# Substitutions in a minibinder against an ArsR family regulator

The target was an ArsR family transcriptional regulator from Desulfovibrionaceae, possibly a single domain of it.

Target sequence: MHLMEQLAERLKGLSDPTRLRLLALLDCGELCICDLMEALSLPQSKVSRHMSFLKKSGWVTSHRKGKWVYYTLADPDDQLQVAILTTLREYLPNLAVGAEDHERLKQYLKIKNADSCG

Starting binder sequence: YYSSYDLLALILRAVIRYLRNNGTGDDDIIDALAALLDGPTTTTDDDDDDDIFDEFFAAFYRLARRAARDDDDD

Predicted structure:
């Protein structure tokens, strides 16, 4: 009963193309809010809203490094979430909308200032 | 490459397979999830993709909540 409600919430977290793009970026490793903004070409308010939703849905976690907040994929809590994440990670690298996101991130990381998240 | 809808459909199929294989899912719930794959997600309006996904998973969420109440009867 808690499992089914949790499953619905987790799937709702994945039911948005922008959130799938964010997860595809985080599949490569930890990123800060500015990295995500540049990769998606979206304003901070939109990225922050989606990240909050992904945190509530159990797909990402955050931690502070200095004055900046960084995000990573969360560890799955149960076997069903493991199954979903396994499927997700198999196909995220080939998500059509994500190809340009990865290229923008790569270019941004090359020129990013070392003392800032952005 | 996969569209976002294709990926969501693959995920839902994986969930259904898991529920069937582990015997944790109600057959009614599994059939309802399969109907969601076949039904509303095959007719997407171009005007508002977020609303269509929200409506799809709202139906799924209602089904999951109903299944939880039915377990309480036993």
């Amino acid at each position: 009963m808690h499992l089914m409600e949790q499953l619905a919430e987790r799937l709702k977290g994945l039911s948005d193309p922008t959130r799938l793009r964010l997860l595809a970026l985080l599949d490569c490793g930890e990123l800060c809010i500015c990295d995500l903004m540049e990769a998606l070409s979206l304003p901070q308010s939109k990225v922050s809203r989606h990240m909050s939703f992904l945190k509530k849905s159990g797909w990402v976690t955050s931690h502070r490094k200095g004055k900046w907040v960084y995000y990573t994929l969360a560890d799955p809590d149960d076997q069903l979430q493991v199954a979903i994440l396994t499927t997700l990670r198999e196909y995220l690298p080939n998500l059509a909308v994500g190809a340009e996101d990865h290229e923008r991130l790569k270019q941004y990381l090359k020129i990013k200032n070392a003392d800032s998240c952005g | 490459y996969y569209s976002s809808y294709d990926l969501l459909a693959l995920i839902l199929r994986a969930v259904i397979r898991y529920l069937r294989n582990n015997g944790t899912g109600d057959d009614d719930i599994i059939d309802a999830l399969a109907a969601l794959l076949d039904g509303p997600t095959t007719t997407t309006d171009d005007d508002d993709d977020d609303d269509i996904f929200d409506e799809f998973f709202a139906a799924f969420y209602r089904l999951a909540r109903r299944a939880a109440r039915d377990d309480d009867d036993d």

All structures and outcomes here were computational predictions, not experimental measurements.

## 1. Y1→R + L8→D

Binder Y1, in the N-terminal loop, lay against target N94, A96 and A99, while L8, in helix 1, contacted target L14. The variant was predicted to reduce affinity, so the starting design remained the incumbent, the best design so far. The complex could not be modelled reliably. Putting a charged aspartate against a nonpolar surface was a plausible cause, although the arginine may have contributed.

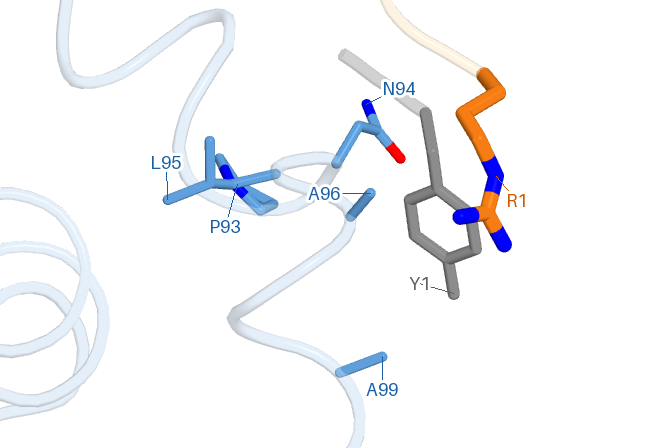
Y1→R overlaid on the earlier pose near target N94, A96 and A99, with the old side chain gray, the new one orange and target residues blue. Throughout, dashed lines are the polar contacts of just the one model drawn; the description keeps to bonds found in a majority of the models.

## 2. Y1→S

This substitution alone removed the ring that rested on target N94, A96 and A99. The predicted interaction was stronger than the incumbent's, and Y1→S was carried forward.

Serine made no lasting contact, and binder Y2 lost its backbone hydrogen bonds to target N94 and A96. However, binder L7 reached target L14, and binder L8 and I11 met target L11. A smaller terminal residue may have let helix 1 settle against these leucines.

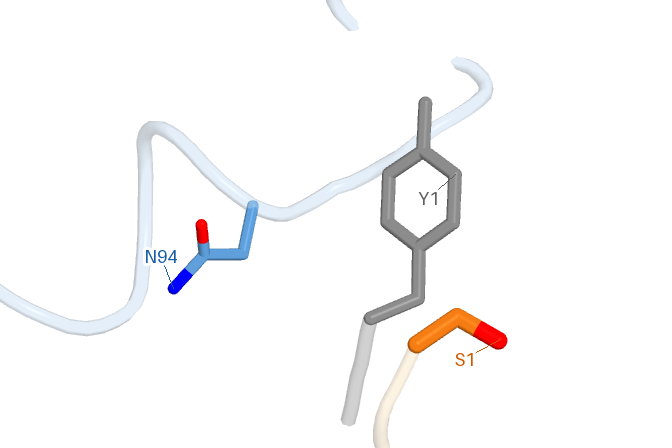
Y1→S near target N94, with the old binder overlaid on the new pose.

## 3. L33→F + Y61→I

Binder L33, in helix 2, contacted target M4, and Y61, in helix 3, lay against target A8 and K12. Predicted affinity worsened, and the incumbent stayed.

F33 reached target A8 and L11, I61 made no persistent contact, and the binder shifted. Helix 1 lost its recently gained leucine contacts, although the Y2 backbone bonds returned. The larger phenylalanine may have displaced the binder, but neither substitution was tested alone.

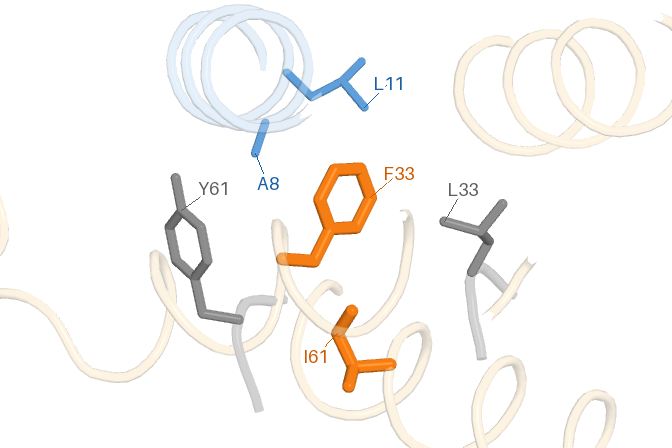
L33→F + Y61→I near target A8 and L11, with the old binder overlaid on the new pose.

## 4. L12→A + A64→Y

Binder L12, in helix 1, grazed target L7 and L11, while A64, in helix 3, sat against target M4. The pair was a predicted setback for binding and was dropped.

A12 lost touch with the target. Y64 kept M4 and added packing and a hydrogen bond with target E5, but helix 1 again lost its newer leucine contacts. Either the bulky ring or the shortened residue 12 could have outweighed the added bond.

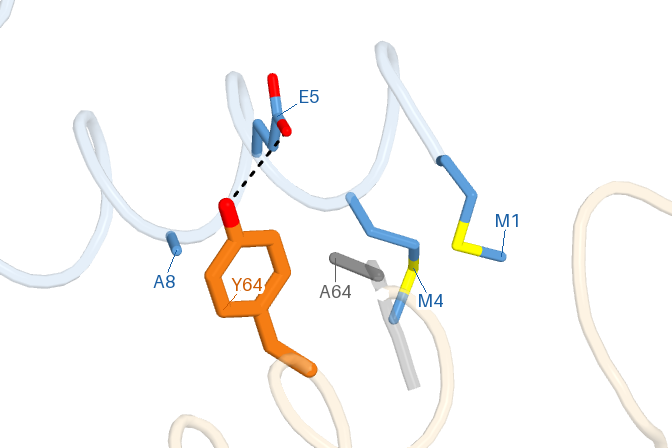
A64→Y beside target M1, M4, E5 and A8.

## 5. R65→L

Binder R65, in helix 3, had no consistent contact with the target. In the modelled complex, R65→L reduced affinity, and it was not kept.

Leucine made no contact either, yet the binder moved and showed the same exchange of helix 1 contacts for Y2 backbone bonds. Local contacts did not explain the result, though losing a positive charge might have acted indirectly.

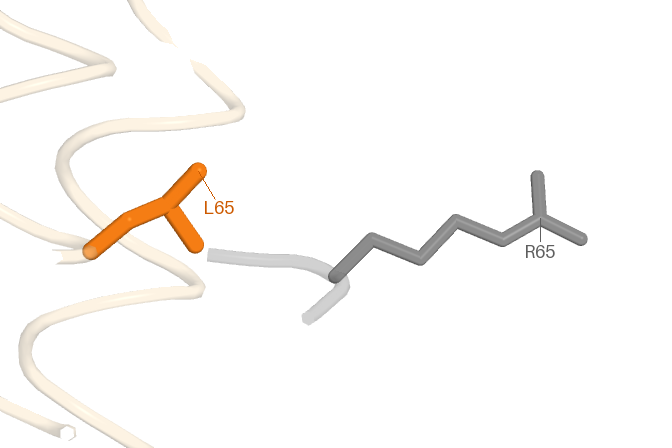
R65→L, with the old binder overlaid on the new pose and no target residue close enough to draw.

## 6. Y2→E + L8→D

Binder Y2, in the N-terminal loop, rested on target Y91, and L8 now contacted target L11. The predicted interaction was far weaker than that of the incumbent, which stayed.

No dependable binding pose emerged. Both substitutions replaced packing side chains with carboxylates, which are costly to remove from water. Both variants containing L8→D had lost a reliable pose, casting suspicion on it without isolating it.

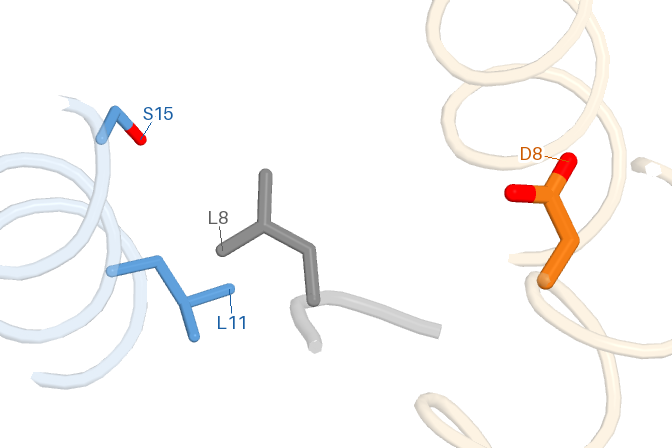
L8→D overlaid on the earlier pose near target L11 and S15.

## 7. Y2→W + L12→M

Binder Y2 contacted target Y91, while L12 only brushed target L7 and L11. Computed affinity fell, and the pair was discarded.

W2 touched target Y91 and N94 and formed the backbone bonds to N94 and A96, while M12 had no stable contact. Helix 1 once more gave up its contacts with target L11 and L14. As in variant 4, replacing L12 may have disturbed the helix's seating, though the larger ring could also have done so.

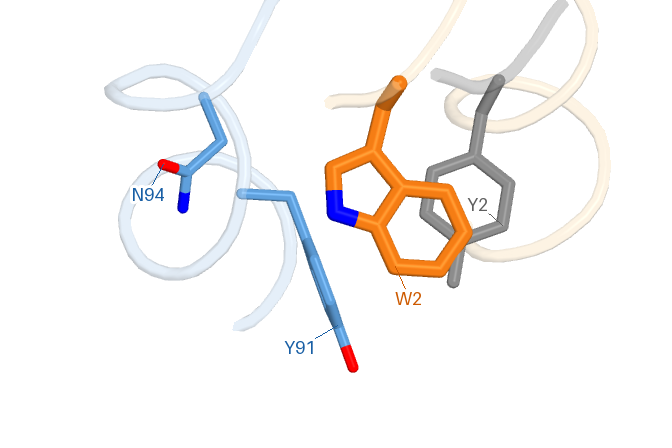
Y2→W beside target Y91 and N94.

## 8. L10→A + A14→T

In binder helix 1, L10 lightly touched target T87 and Y91, and A14 grazed T87. Together the substitutions were a predicted improvement for binding, giving a new incumbent.

A10 sat against target Y91, while T14 contacted A83 and hydrogen-bonded to T87. Threonine offers both a methyl group and a hydroxyl, which probably suited this partly polar patch, but the smaller residue 10 may also have helped. The Y2 backbone bonds returned and the contacts with target L11 and L14 gained in variant 2 disappeared, so that exchange alone did not determine outcomes.

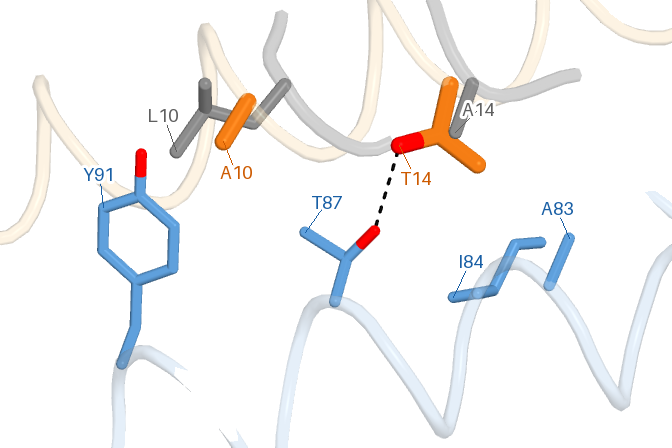
L10→A + A14→T beside target A83, I84, T87 and Y91.

## 9. A58→R + D71→E

In binder helix 3, A58 made no regular contact, while D71 lay against target M1 and hydrogen-bonded to its backbone. The variant was predicted to be affinity-neutral, leaving the incumbent in place.

R58 stayed off the target, and E71 merely grazed target H2. The lost bond apparently mattered little, perhaps because chain ends are often mobile and exposed to water.

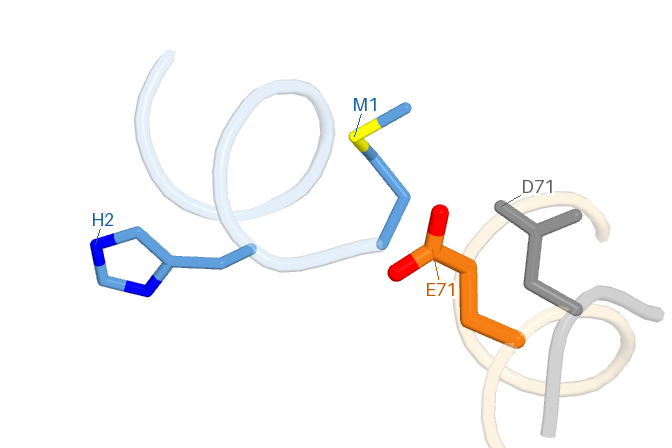
D71→E beside target M1 and H2.

## 10. L19→F + D26→S

Binder L19, in helix 1, skimmed target L3 and M4, and the loop residue D26 lay off the interface. The predicted interaction roughly matched the incumbent's, and the pair was not adopted.

F19 packed against target M4 and L7, S26 made no contact, and binder I11 lost target L88. The hydrophobic gain and loss may have cancelled.

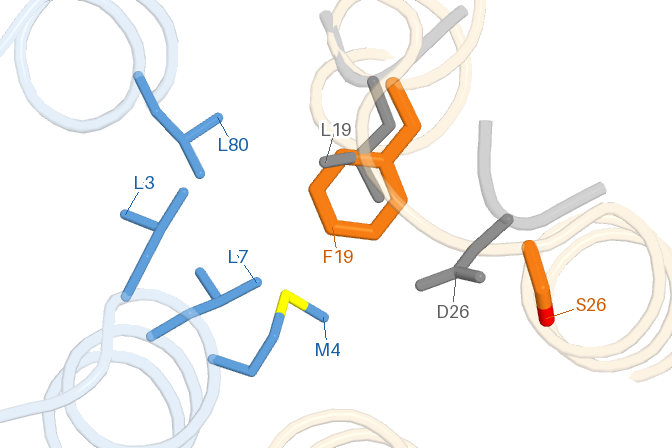
L19→F + D26→S, with target L3, M4, L7 and L80.

## 11. Y2→F + L7→Q

Binder Y2 contacted target Y91 and N94, with backbone bonds to N94 and A96. Binder L7, in helix 1, nestled among target L20, L88, Y91 and L95. Predicted affinity worsened sharply, and the incumbent stood.

The variant had no trustworthy pose. Y2→F removed only a hydroxyl, whereas L7→Q introduced a polar amide into a hydrophobic pocket, making it the likelier cause.

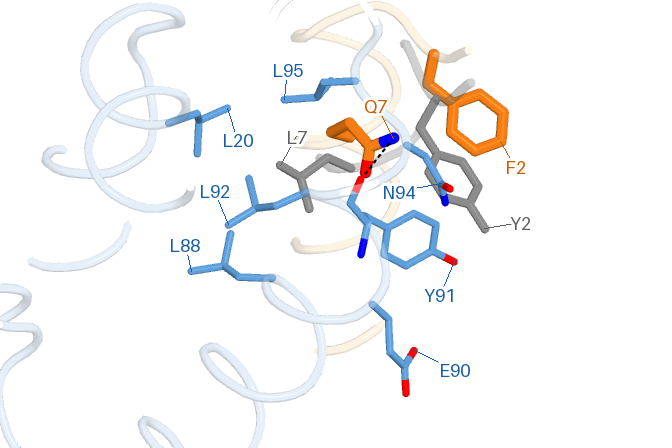
Y2→F + L7→Q near target L20, L88, Y91, N94 and L95.

## 12. L7→G

This substitution alone removed the binder side chain lodged among target L20, L88, Y91 and L95. It was a large predicted setback for binding and was rejected.

Again the binder could not be placed with confidence, this time because of position 7 alone. Glycine would leave the pocket empty and could also destabilize helix 1.

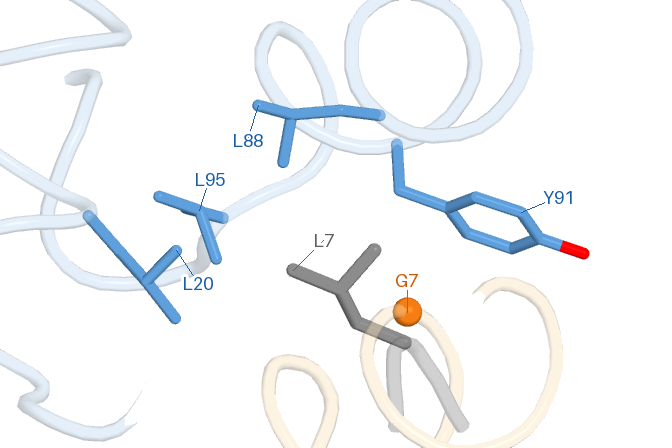
L7→G among target L20, L88, Y91 and L95.

## 13. S1→W + S3→W

In the binder's N-terminal loop, S1 contacted target A96 and S3 brushed L95. The variant was predicted to reduce affinity greatly and was set aside.

W1 reached target P17 and L95, and W3 reached L20, but binder Y2 lost its packing against Y91 and N94 and its backbone bond to N94. The bulky rings probably rearranged the loop at the expense of a better fit.

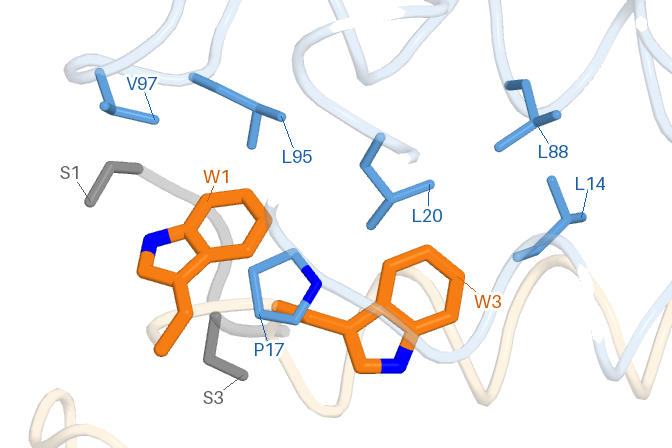
S1→W + S3→W near target P17, L20 and L95, with the old binder overlaid on the new pose.

## 14. F57→M + D72→A

In binder helix 3, F57 lay against target S15, and D72 had no sustained contact. The computed interaction was about as strong as that of the incumbent, which was retained.

Neither new residue engaged the target, and the contacts of binder I11 with target L88 and binder A68 with target E5 lapsed. A ring resting on a small polar residue may have contributed little.

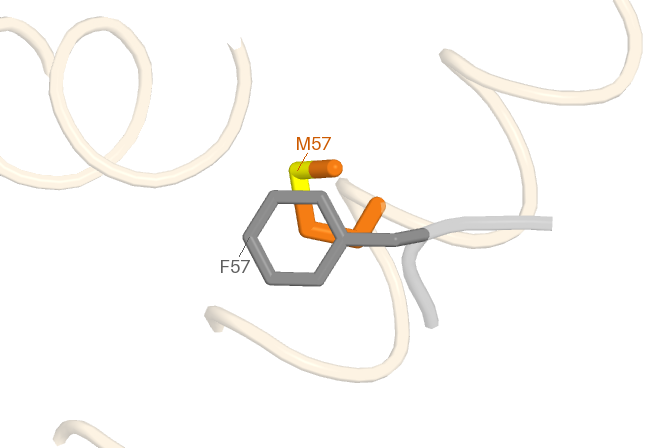
F57→M, with the old binder overlaid on the new pose and no target residue close enough to draw.

## 15. Y61→A + D72→K

In helix 3, binder Y61 contacted target A8, while D72 remained off the interface. Predicted affinity was essentially maintained, and the incumbent did not change.

A61 only grazed A8, and K72 found no partner. In this design, both the ring at 61 and the acid at 72 appeared dispensable.

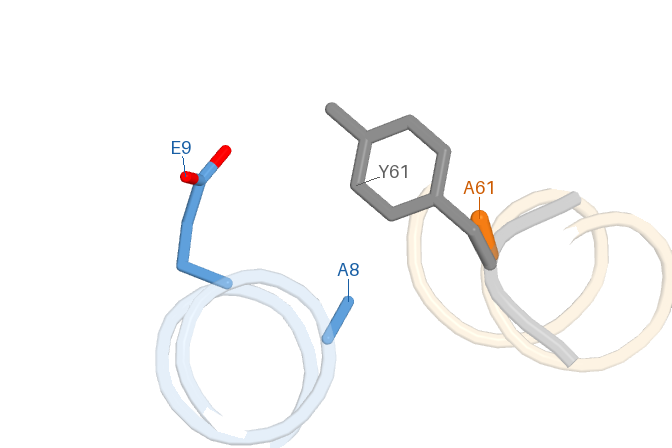
Y61→A beside target A8 and E9.

## 16. I29→L + A64→V

Binder I29, in helix 2, made slight contact with target M4, and A64, in helix 3, packed against the same methionine. The pair was a large predicted improvement for binding and became the incumbent.

L29 still only skimmed M4, whereas V64 engaged target M4, L7, A8 and L11. Binder I11 and T14 gained target I84, and Y61 gained K12, although I11 lost target L88 and F60 lost target L7 and A8. Compact, branched valine probably filled a hydrophobic hollow that the tyrosine of variant 4 had not entered. This pointed to position 64 without excluding a contribution from I29→L.

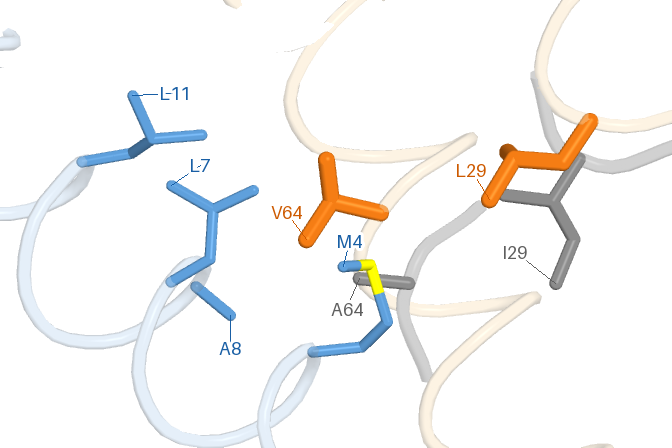
I29→L + A64→V, with target M4, L7, A8 and L11.

## 17. L7→Y + Y61→D

Binder L7 occupied the pocket of target L20, L88, Y91 and L95, while Y61 contacted target A8 and K12. The variant was modelled as strongly affinity-reducing and was not kept.

Y7 retained L20 and L88 and hydrogen-bonded to the backbone of target L14, but lost Y91 and L95. D61 scarcely reached A8, and binder V64 lost target L7 and L11. Since alanine had been tolerated at 61, a poorly fitting tyrosine at 7 was the likelier cause, although aspartate's charge may have added a penalty.

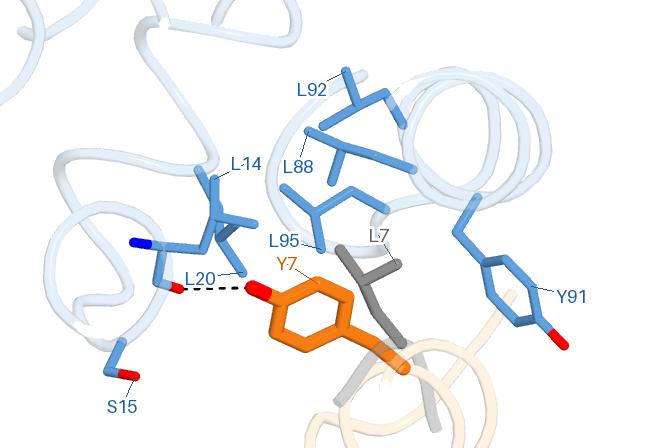
L7→Y among target L14, L20, L88, Y91 and L95.

## 18. S4→I + Y5→K

At the start of binder helix 1, S4 lightly touched target P17, L20, L95 and V97, while Y5 had no steady partner. The predicted interaction was weaker than the incumbent's, and the pair was dropped.

I4 packed against P17 and V97, K5 made no contact, and binder F53 gained target D16. These contacts did not account for the decline, which might have arisen within the binder's own helix.

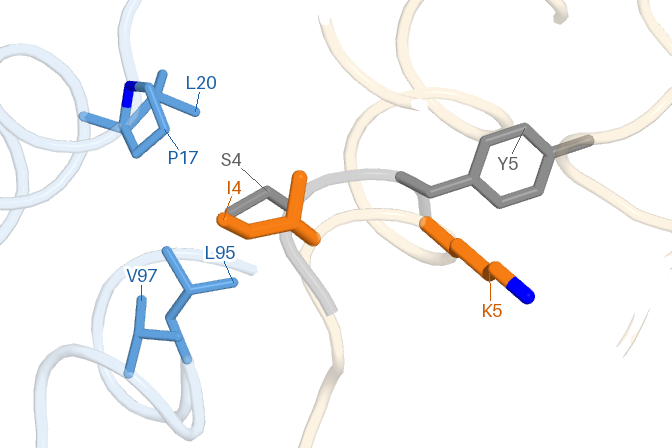
S4→I + Y5→K, with target P17, L20, L95 and V97.

## The final design

Variant 16 was the best overall, carrying Y1→S + L10→A + A14→T + I29→L + A64→V. It had a confidently modelled interface and was predicted to bind far better than the starting design.

Final binder sequence: SYSSYDLLAAILRTVIRYLRNNGTGDDDLIDALAALLDGPTTTTDDDDDDDIFDEFFAAFYRLVRRAARDDDDD

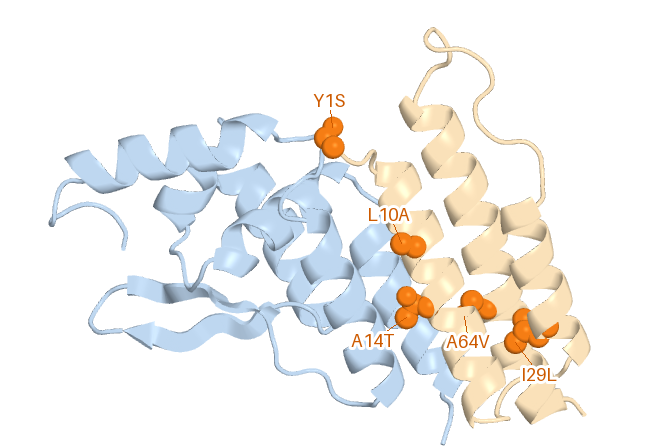
The final complex, with the target pale blue, the binder pale orange and side chains that differ from the start as orange spheres.

## What the target wanted

The predictions favored well-fitted hydrophobic side chains on binder helices 1 and 3. The clearest requirement was leucine at 7, in the pocket of target L20, L88, Y91 and L95. Variants with glycine, glutamine or tyrosine there all fared far worse. Valine at 64, introduced with leucine at 29, suited the patch of target M4, L7, A8 and L11. Threonine at 14, introduced with alanine at 10, supplied a hydrogen bond to target T87.

Binder I11, V15 and Y18 covered the target helix bearing L80 and I84, and F53 and F60 added packing, though none was varied. The N-terminal loop did best with a small serine at 1 and tyrosine at 2, against target Y91 and N94. Positions 57, 58, 61, 71 and 72 tolerated some changes in the pairs tested.

The predictions argued against aspartate at 8, tryptophans in the N-terminal loop, and replacing L12 or R65, although only the last was tested alone. Extra contacts or hydrogen bonds were not enough, as several variants that gained them were still predicted to bind more weakly.